Mutating a minibinder against FAM136A

The target is protein FAM136A from Digenea: MQQNYQKTVEDAMTQLDKDYLRKMQAAYFSCGVKCCEDQSLSSSEVQRCIERCEAPINKAHSFMQNELTAFQNRLQQCSAECSNRARDSLKSDPTDEEVKKAQRQAFDCSKNCLESHLTKGLPALVDRLRSQLKKLKSDQCKIVQ

The starting binder is: MIFYSSDYYKKAIIARILSSAKAVLEDAAFFYPDHKDEIIEMLKDLIKVAKDSGAPDEVIDKLKSLLEKVENN

Predicted structure:
Amino acid sequence: MQQNYQKTVEDAMTQLDKDYLRKMQAAYFSCGVKCCEDQSLSSSEVQRCIERCEAPINKAHSFMQNELTAFQNRLQQCSAECSNRARDSLKSDPTDEEVKKAQRQAFDCSKNCLESHLTKGLPALVDRLRSQLKKLKSDQCKIVQ
Amino acid sequence: MIFYSSDYYKKAIIARILSSAKAVLEDAAFFYPDHKDEIIEMLKDLIKVAKDSGAPDEVIDKLKSLLEKVENN
């Protein structure tokens, strides 16, 4: 189970920060400064202006949170299906050896769920984050002009 | 308004990944007690990953608490 997935995630997040998130945060602040400097806006109009500036970075954070929640749900479902499948493989009145074999298969299945999600699911997650952050950064350039 | 910090996001993501892995092992310990020794080794590996990645102390403490429960069961 111990793998280099932690370093892969850490390196990917550092890259996404440098390429997208930090730049989007800076653009949000620059946009907000222009809102505050506009002497023609009322206090409530300044607030709405700032909220519009913030929308792209909020979408980025929401997408990242949703992707993590989806990852967690997929892993949980994978492991839950392992126990269901093992139970379904047993006939009525199974022997102790048949039960132990089914339990070993269920445990191996759960272990594979964990390993596959960490080694394959996390890189795929990073790829989806990169693609969407690139799009959101591009969309932000259109908004904050 | 969300305060952005590169270190905050990395730690939050790692913490959620570790918590998901912990949940799988916790269920495994409940449903497959005959595999206790292997689950203990997997938990020890997960704790090492948590320490190496600088995971929040809360996450590391929860992993250690689960390891203790499994070892004493």
């Amino acid at each position: 189970m111990q793998q280099n997935y932690q370093k892969t995630v850490e390196d990917a997040m550092t890259q996404l920060d440098k390429d997208y998130l930090r730049k989007m945060q800076a653009a949000y602040f620059s946009c907000g400064v222009k809102c505050c400097e506009d002497q023609s806006l009322s206090s409530s109009e300044v607030q709405r202006c700032i909220e519009r500036c913030e929308a792209p970075i909020n979408k980025a954070h929401s997408f990242m949170q949703n992707e993590l929640t989806a990852f967690q749900n997929r892993l949980q479902q994978c492991s839950a299906e392992c126990s269901n499948r093992a139970r379904d493989s047993l006939k009525s009145d199974p022997t102790d050896e048949e039960v132990k074999k089914a339990q070993r298969q269920a445990f191996d299945c759960s272990k594979n769920c964990l390993e596959s999600h960490l080694t394959k699911g996390l890189p795929a997650l990073v790829d989806r984050l990169r693609s969407q952050l690139k799009k959101l950064k591009s969309d932000q350039c259109k908004i904050v002009q | 308004m969300i305060f952005y910090s590169s270190d905050y996001y990395k730690k939050a993501i790692i913490a959620r990944i570790l918590s998901s892995a912990k949940a799988v092992l916790e269920d495994a310990a409940f449903f497959y007690p005959d595999h206790k020794d292997e689950i203990i080794e997997m938990l020890k590996d997960l704790i090492k990953v948590a320490k190496d990645s600088g995971a929040p102390d809360e996450v590391i403490d929860k992993l250690k608490s689960l390891l203790e429960k499994v070892e004493n069961n």

All structures and binding effects here are computed predictions, and none is a laboratory measurement.

In step 1, after I14→M in helix 1, the binder is predicted to gain affinity over the starting design. Isoleucine only grazes target Q6, whereas methionine lies against target Y5, Q6 and V9, probably because its longer, flexible chain reaches farther. This design becomes the baseline, the best so far, on which further mutations are made.

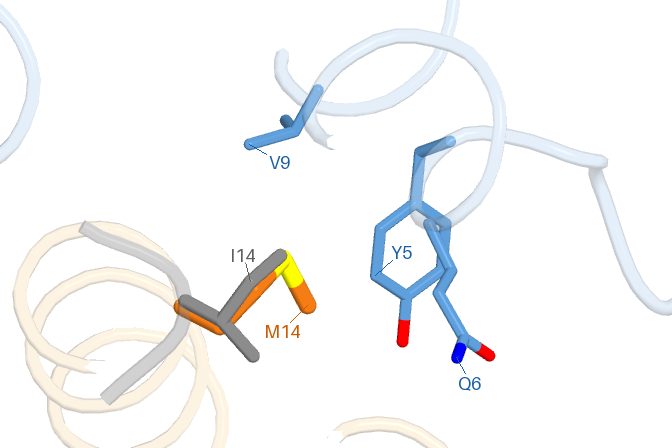
I14→M beside target Y5, Q6 and V9, with the old side chain gray, the new one orange and target residues blue. The close-ups each come from a single predicted structure, whose polar contacts are dashed; the description keeps to bonds found in a majority of the models.

In step 2, the predicted interface with I2→L, S6→A, A21→P and V24→I is far worse than the baseline's. No reliable pose emerges, so new contacts cannot be read. Binder A21 had rested on target L114, and binder V24 on target L75 and S79. Proline may disrupt helix 1, though its effect is not isolated.

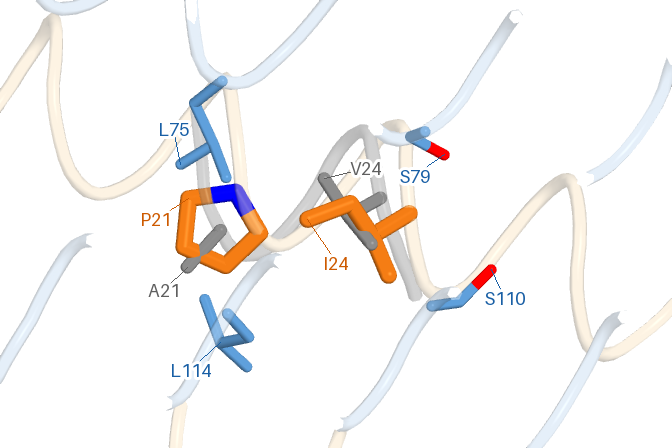
V24→I and A21→P with target L75, S79, S110 and L114.

In step 3, with I2→N applied, predicted binding is roughly maintained. This loop isoleucine merely brushes target Q25 and asparagine finds no lasting partner, so there seems little to lose. The baseline stays.

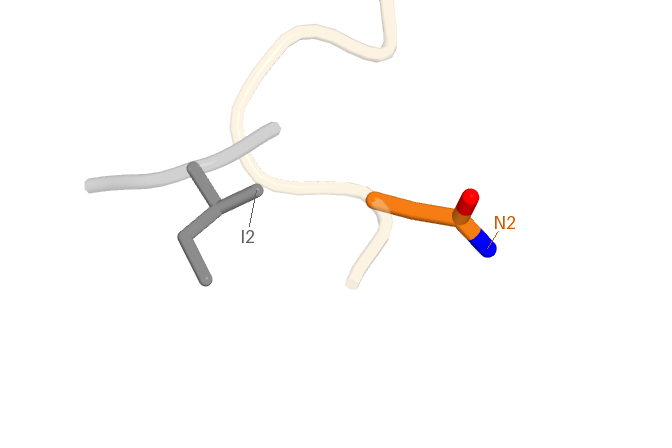
I2→N, with the old binder laid onto the new pose and no target residue close enough to draw.

In step 4, the combination of M1→Q, Y4→L, Y9→F and D45→Y is predicted to be strongly unfavorable. Lacking a hydroxyl, binder F9 cannot hydrogen bond to target H61, and of the tyrosine's packing on target M13, H61 and M64 it keeps only M64. Binder L4 makes scant contact and Q1 none that lasts. Binder Y45 reaches target Q2 and Y5, but evidently does not compensate, and the set is dropped.

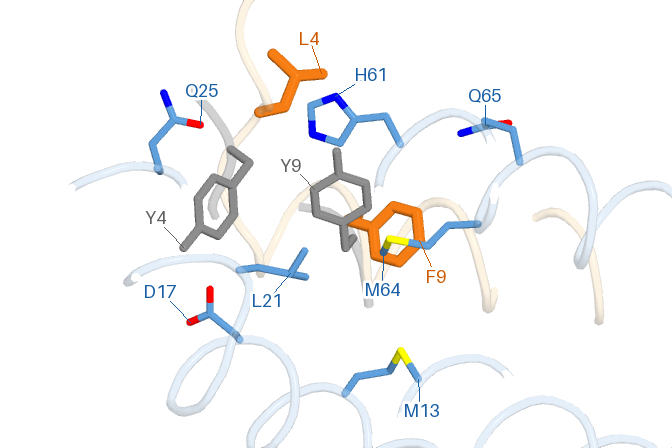
Y9→F and Y4→L with target M13, D17, H61 and M64.

In step 5, A28→S, placed in the baseline, shifts predicted binding unfavorably. Serine still meets target F107, but further back along helix 1, binder V24 loses target L75 and S79, and binder L25 loses target L114. A hydroxyl probably suits this aromatic surface poorly and unsettles the neighboring packing.

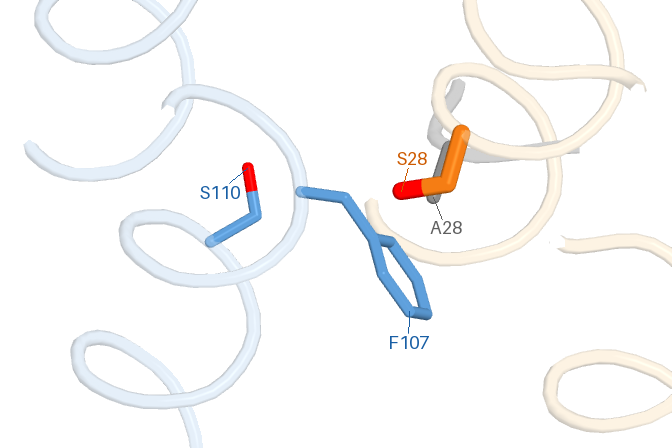
A28→S beside target F107 and S110.

In step 6, I2→T appears neutral in the prediction. Threonine only skims target Q25, E54 and H61. Binder M1 picks up target Y28 and binder D52 hydrogen bonds to target Q3, without a clear benefit, so the baseline is unchanged.

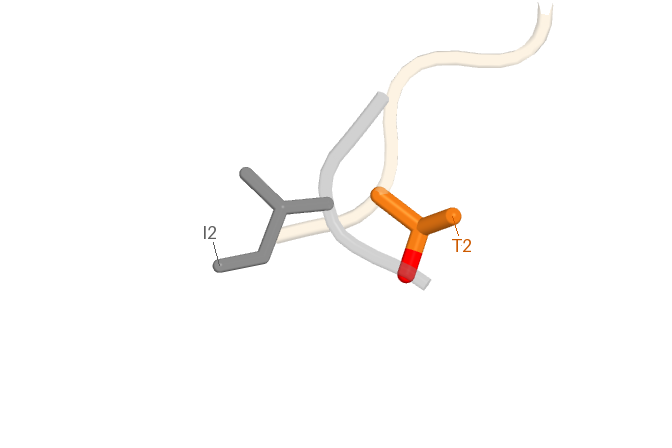
I2→T, with no target residue close enough to draw.

In step 7, after Y4→F, Y9→M, I17→V and K48→E, the binder is expected to gain affinity over the baseline. In the opening loop, the barely engaged tyrosine gives way to a phenylalanine seated on target L21, I57, A60 and H61. Binder M9 settles among target M13, L21, M64 and L129, a nonpolar patch suited to a flexible hydrophobic chain. Binder Y8 takes over the hydrogen bond to target H61. Binder V17 adds target F71 to its contact with L122, while position 48 stays uninvolved. Better hydrophobic packing is the likely reason, though no mutation can be credited alone. All four enter the baseline.

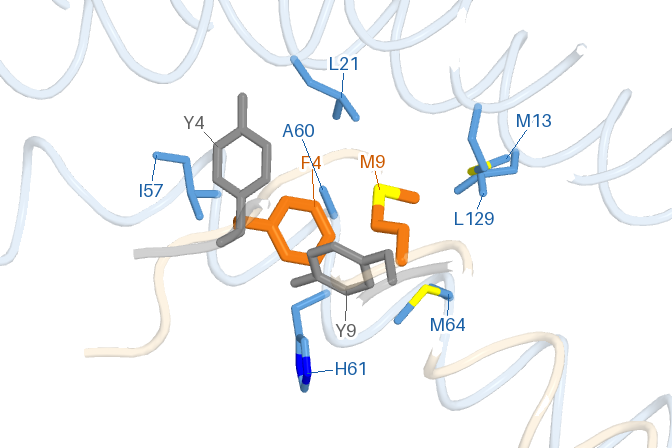
Y9→M and Y4→F among target M13, L21, I57, A60, H61, M64 and L129.

In step 8, the modelled interface with S5→E, S6→D, A12→D and R16→K is worse than the baseline's. Binder R16 had hydrogen bonded to target Q65, T69 and Q72. Lysine, with fewer donors, keeps Q65 and a backbone bond with Q72. Binder D6 loses target M13 and D17, perhaps repelled by the latter's like charge, and binder F4 slips off target L21 and A60. A new bond from binder D12 to target Q65 does not rescue the set.

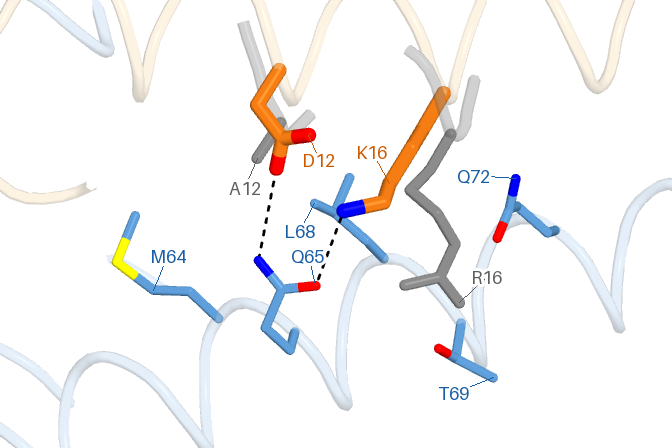
R16→K and A12→D with target Q65, L68, T69 and Q72.

In step 9, with A12→I, R16→T, A21→F and H35→I applied, predicted binding is greatly reduced. Binder I12 gains packing on target L68, and binder F21 on target L118. However, the short threonine makes none of arginine's hydrogen bonds, and binder I35 keeps target F107 but loses R104. The added hydrophobic bulk apparently cannot offset these losses.

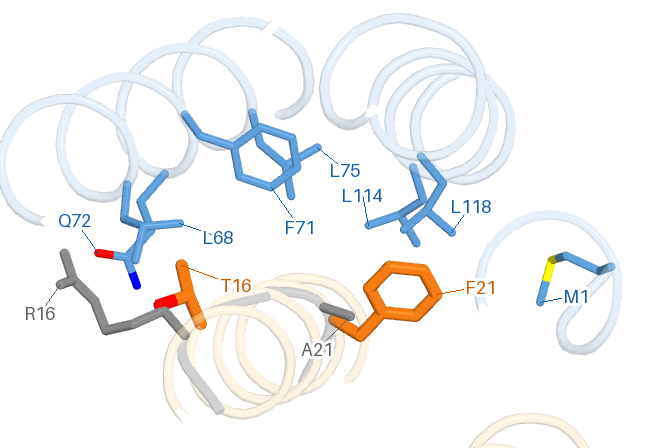
R16→T and A21→F with target L68, Q72, L114 and L118.

In step 10, the set Y8→S, R16→L, F31→Y and Y32→F is computed to be very unfavorable. Three binder positions give up hydrogen bonds: 8 to target H61, 16 to target Q65, T69 and Q72, and 32 to target S83. Binder L16 and F32 keep their packing, which suggests that the polar tips matter, although binder F4 also loses much of its seat. Position 31 remains marginal.

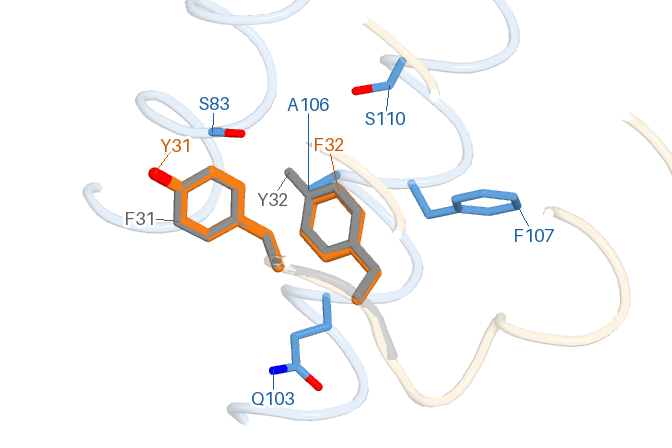
Y32→F and F31→Y with target S83, Q103, A106 and F107.

In step 11, adding S5→F, L25→H, A28→V and Y32→W to the baseline shifts predicted binding sharply for the worse. Binder F5 takes up target L21 and I57 while binder F4 loses them, so the rings may compete for one patch. The more polar binder H25 scarcely reaches target L114. Binder W32 gains target A86 but loses F107 and the bond to S83, while binder V28 stays on F107.

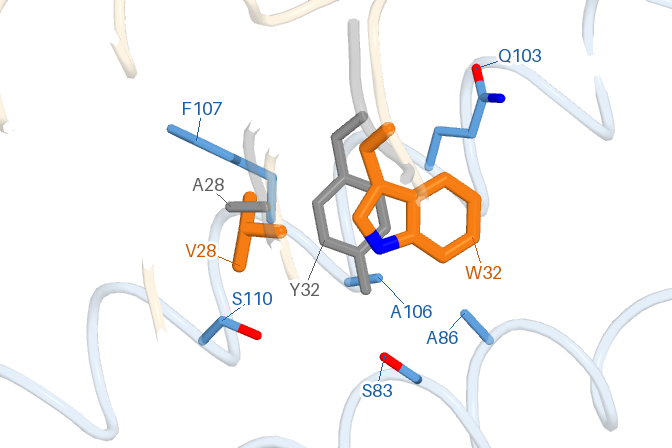
Y32→W and A28→V with target S83, A86, Q103, A106 and F107.

In step 12, I2→N, tried on the current baseline, appears to be neutral for predicted binding. Neither side chain holds a lasting contact with the target, and the mutation is not kept.

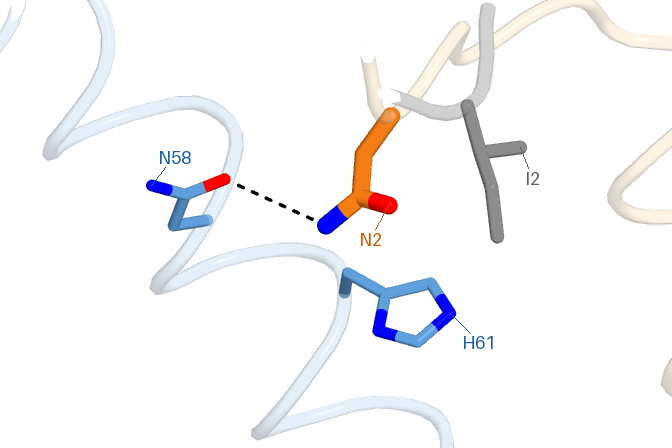
I2→N with target N58 and H61.

In step 13, after S6→G, V49→M, D52→K and S53→L, the binder shows a predicted gain in affinity. Binder G6 trades serine's packing for a backbone hydrogen bond to target D17. In helix 2, M49 retains target Y5 and Q6, K52 lies against target Q6 in place of a backbone bond, and L53 moves from target Q6 to E10. Binder M9 adds target L16, and binder K10 bonds to target T14. The longer helix 2 side chains may cover the target's first helix better, even as binder M14 loses target Y5 and Q6. Their individual shares are unknown, and all four mutations join the baseline.

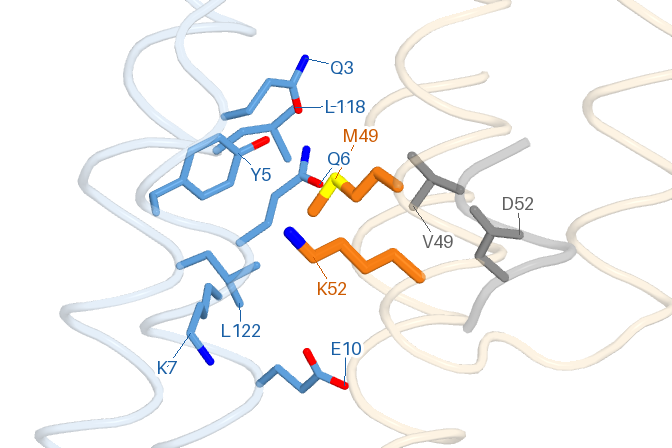
V49→M and D52→K with target Y5, Q6 and E10.

In step 14, the predicted interface with F3→N is about equal to the baseline's. Asparagine gives up the loop phenylalanine's packing on target Q25, so that contact seems dispensable. The baseline keeps F3.

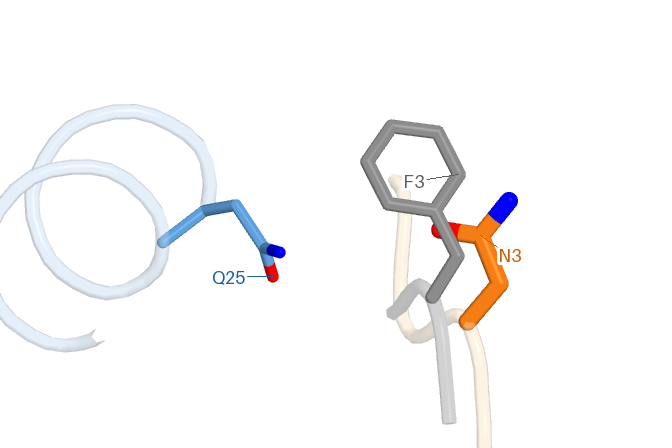
F3→N beside target Q25.

In step 15, with Y8→T, R16→K, A21→L and Y32→I applied, binding is predicted to fall steeply. The variant has no dependable pose to inspect. It replaces the binder side chains that hydrogen bond to target H61, Q65, T69 and S83 all at once, which could explain the result.

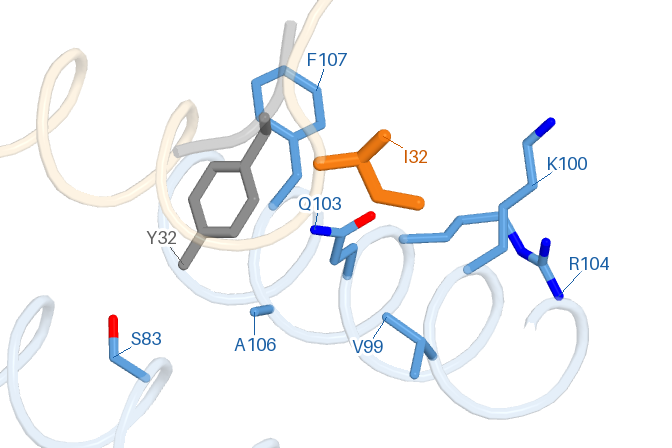
Y32→I, laid onto the baseline's pose, with target S83, Q103, A106 and F107.

In step 16, A28→L is predicted to be neutral for binding. Leucine keeps target F107 and adds S110. Considered alongside the serine variant, this suggests that the site prefers a nonpolar side chain but does not reward extra size. Alanine stays.

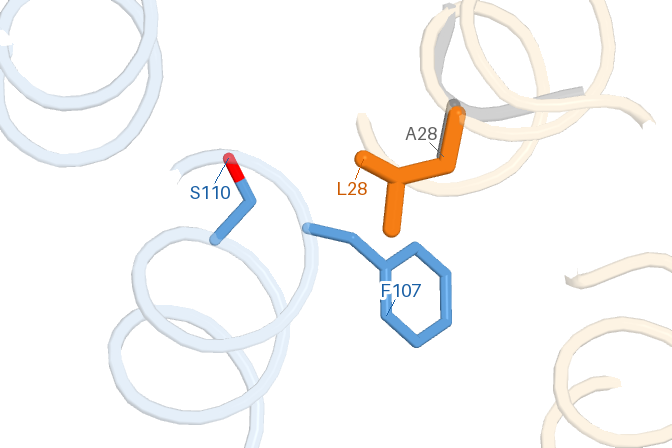
A28→L beside target F107 and S110.

In step 17, I13→Y, placed in the baseline, shifts predicted binding unfavorably. Tyrosine keeps isoleucine's contacts with target M13, M64 and L68, reaches target L125 and L129, and hydrogen bonds to the backbone of target M64. Yet binder F4 loses target L21, A60 and M64. The larger ring in helix 1 may nudge the binder out of position, so that a local gain costs packing elsewhere.

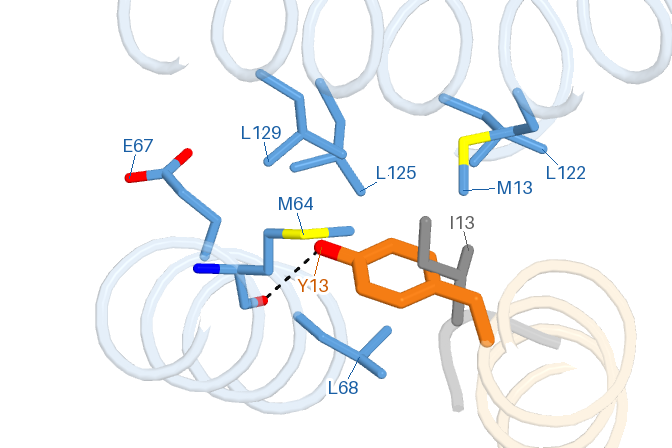
I13→Y among target M13, M64, L68, L125 and L129.

In step 18, F3→L, F4→I, L25→Q and D34→R together appear to compromise predicted binding severely. The model cannot place this variant with confidence. Binder F3 seemed dispensable and D34 hardly met target K100, so the likelier causes are losing the broadly packed F4 ring and putting a polar glutamine opposite target L114.

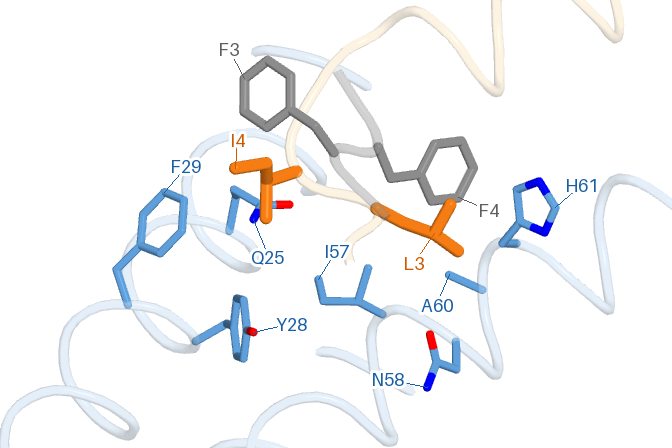
F4→I and F3→L, laid onto the baseline's pose, with target Q25, I57, A60 and H61.

The best design is the baseline from step 13, which carries the mutations of steps 1, 7 and 13. It is predicted to bind far better than the start, with a confidently modelled interface. Its sequence is: MIFFSGDYMKKAIMARVLSSAKAVLEDAAFFYPDHKDEIIEMLKDLIEMAKKLGAPDEVIDKLKSLLEKVENN

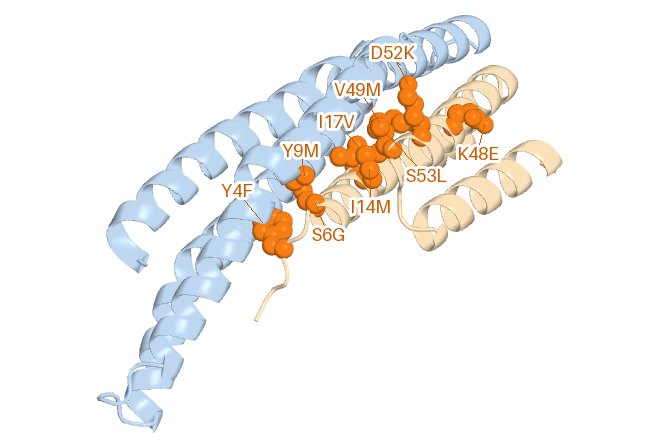
The final complex, with the target pale blue, the binder pale orange and side chains that differ from the start as orange spheres.

The predictions favor a well-fitted hydrophobic face along the binder's opening loop and helix 1. That means phenylalanine at 4 against target L21, I57 and A60, flexible methionine at 9 among target M13, M64 and L129, and isoleucine at 13 on target L68. Binder V17, V24, L25 and A28 continue the face across target F71, L122, L75, L114 and F107. On helix 2, binder E38 forms a salt bridge with target K111, and the long side chains at 49, 52 and 53 cover target Y5, Q6 and E10.

The favored designs also keep polar anchors: binder Y8 to target H61, R16 to target Q65 and T69, and Y32 to target S83. Every variant replacing one of these fares worse, though always with other mutations present. Binder position 2 is tolerant, and position 3 accepts asparagine. The predictions argue against tyrosine at 13 and serine at 28 and, less directly, against polar residues at 25, proline or bulk at 21, and any added contact that unseats binder F4.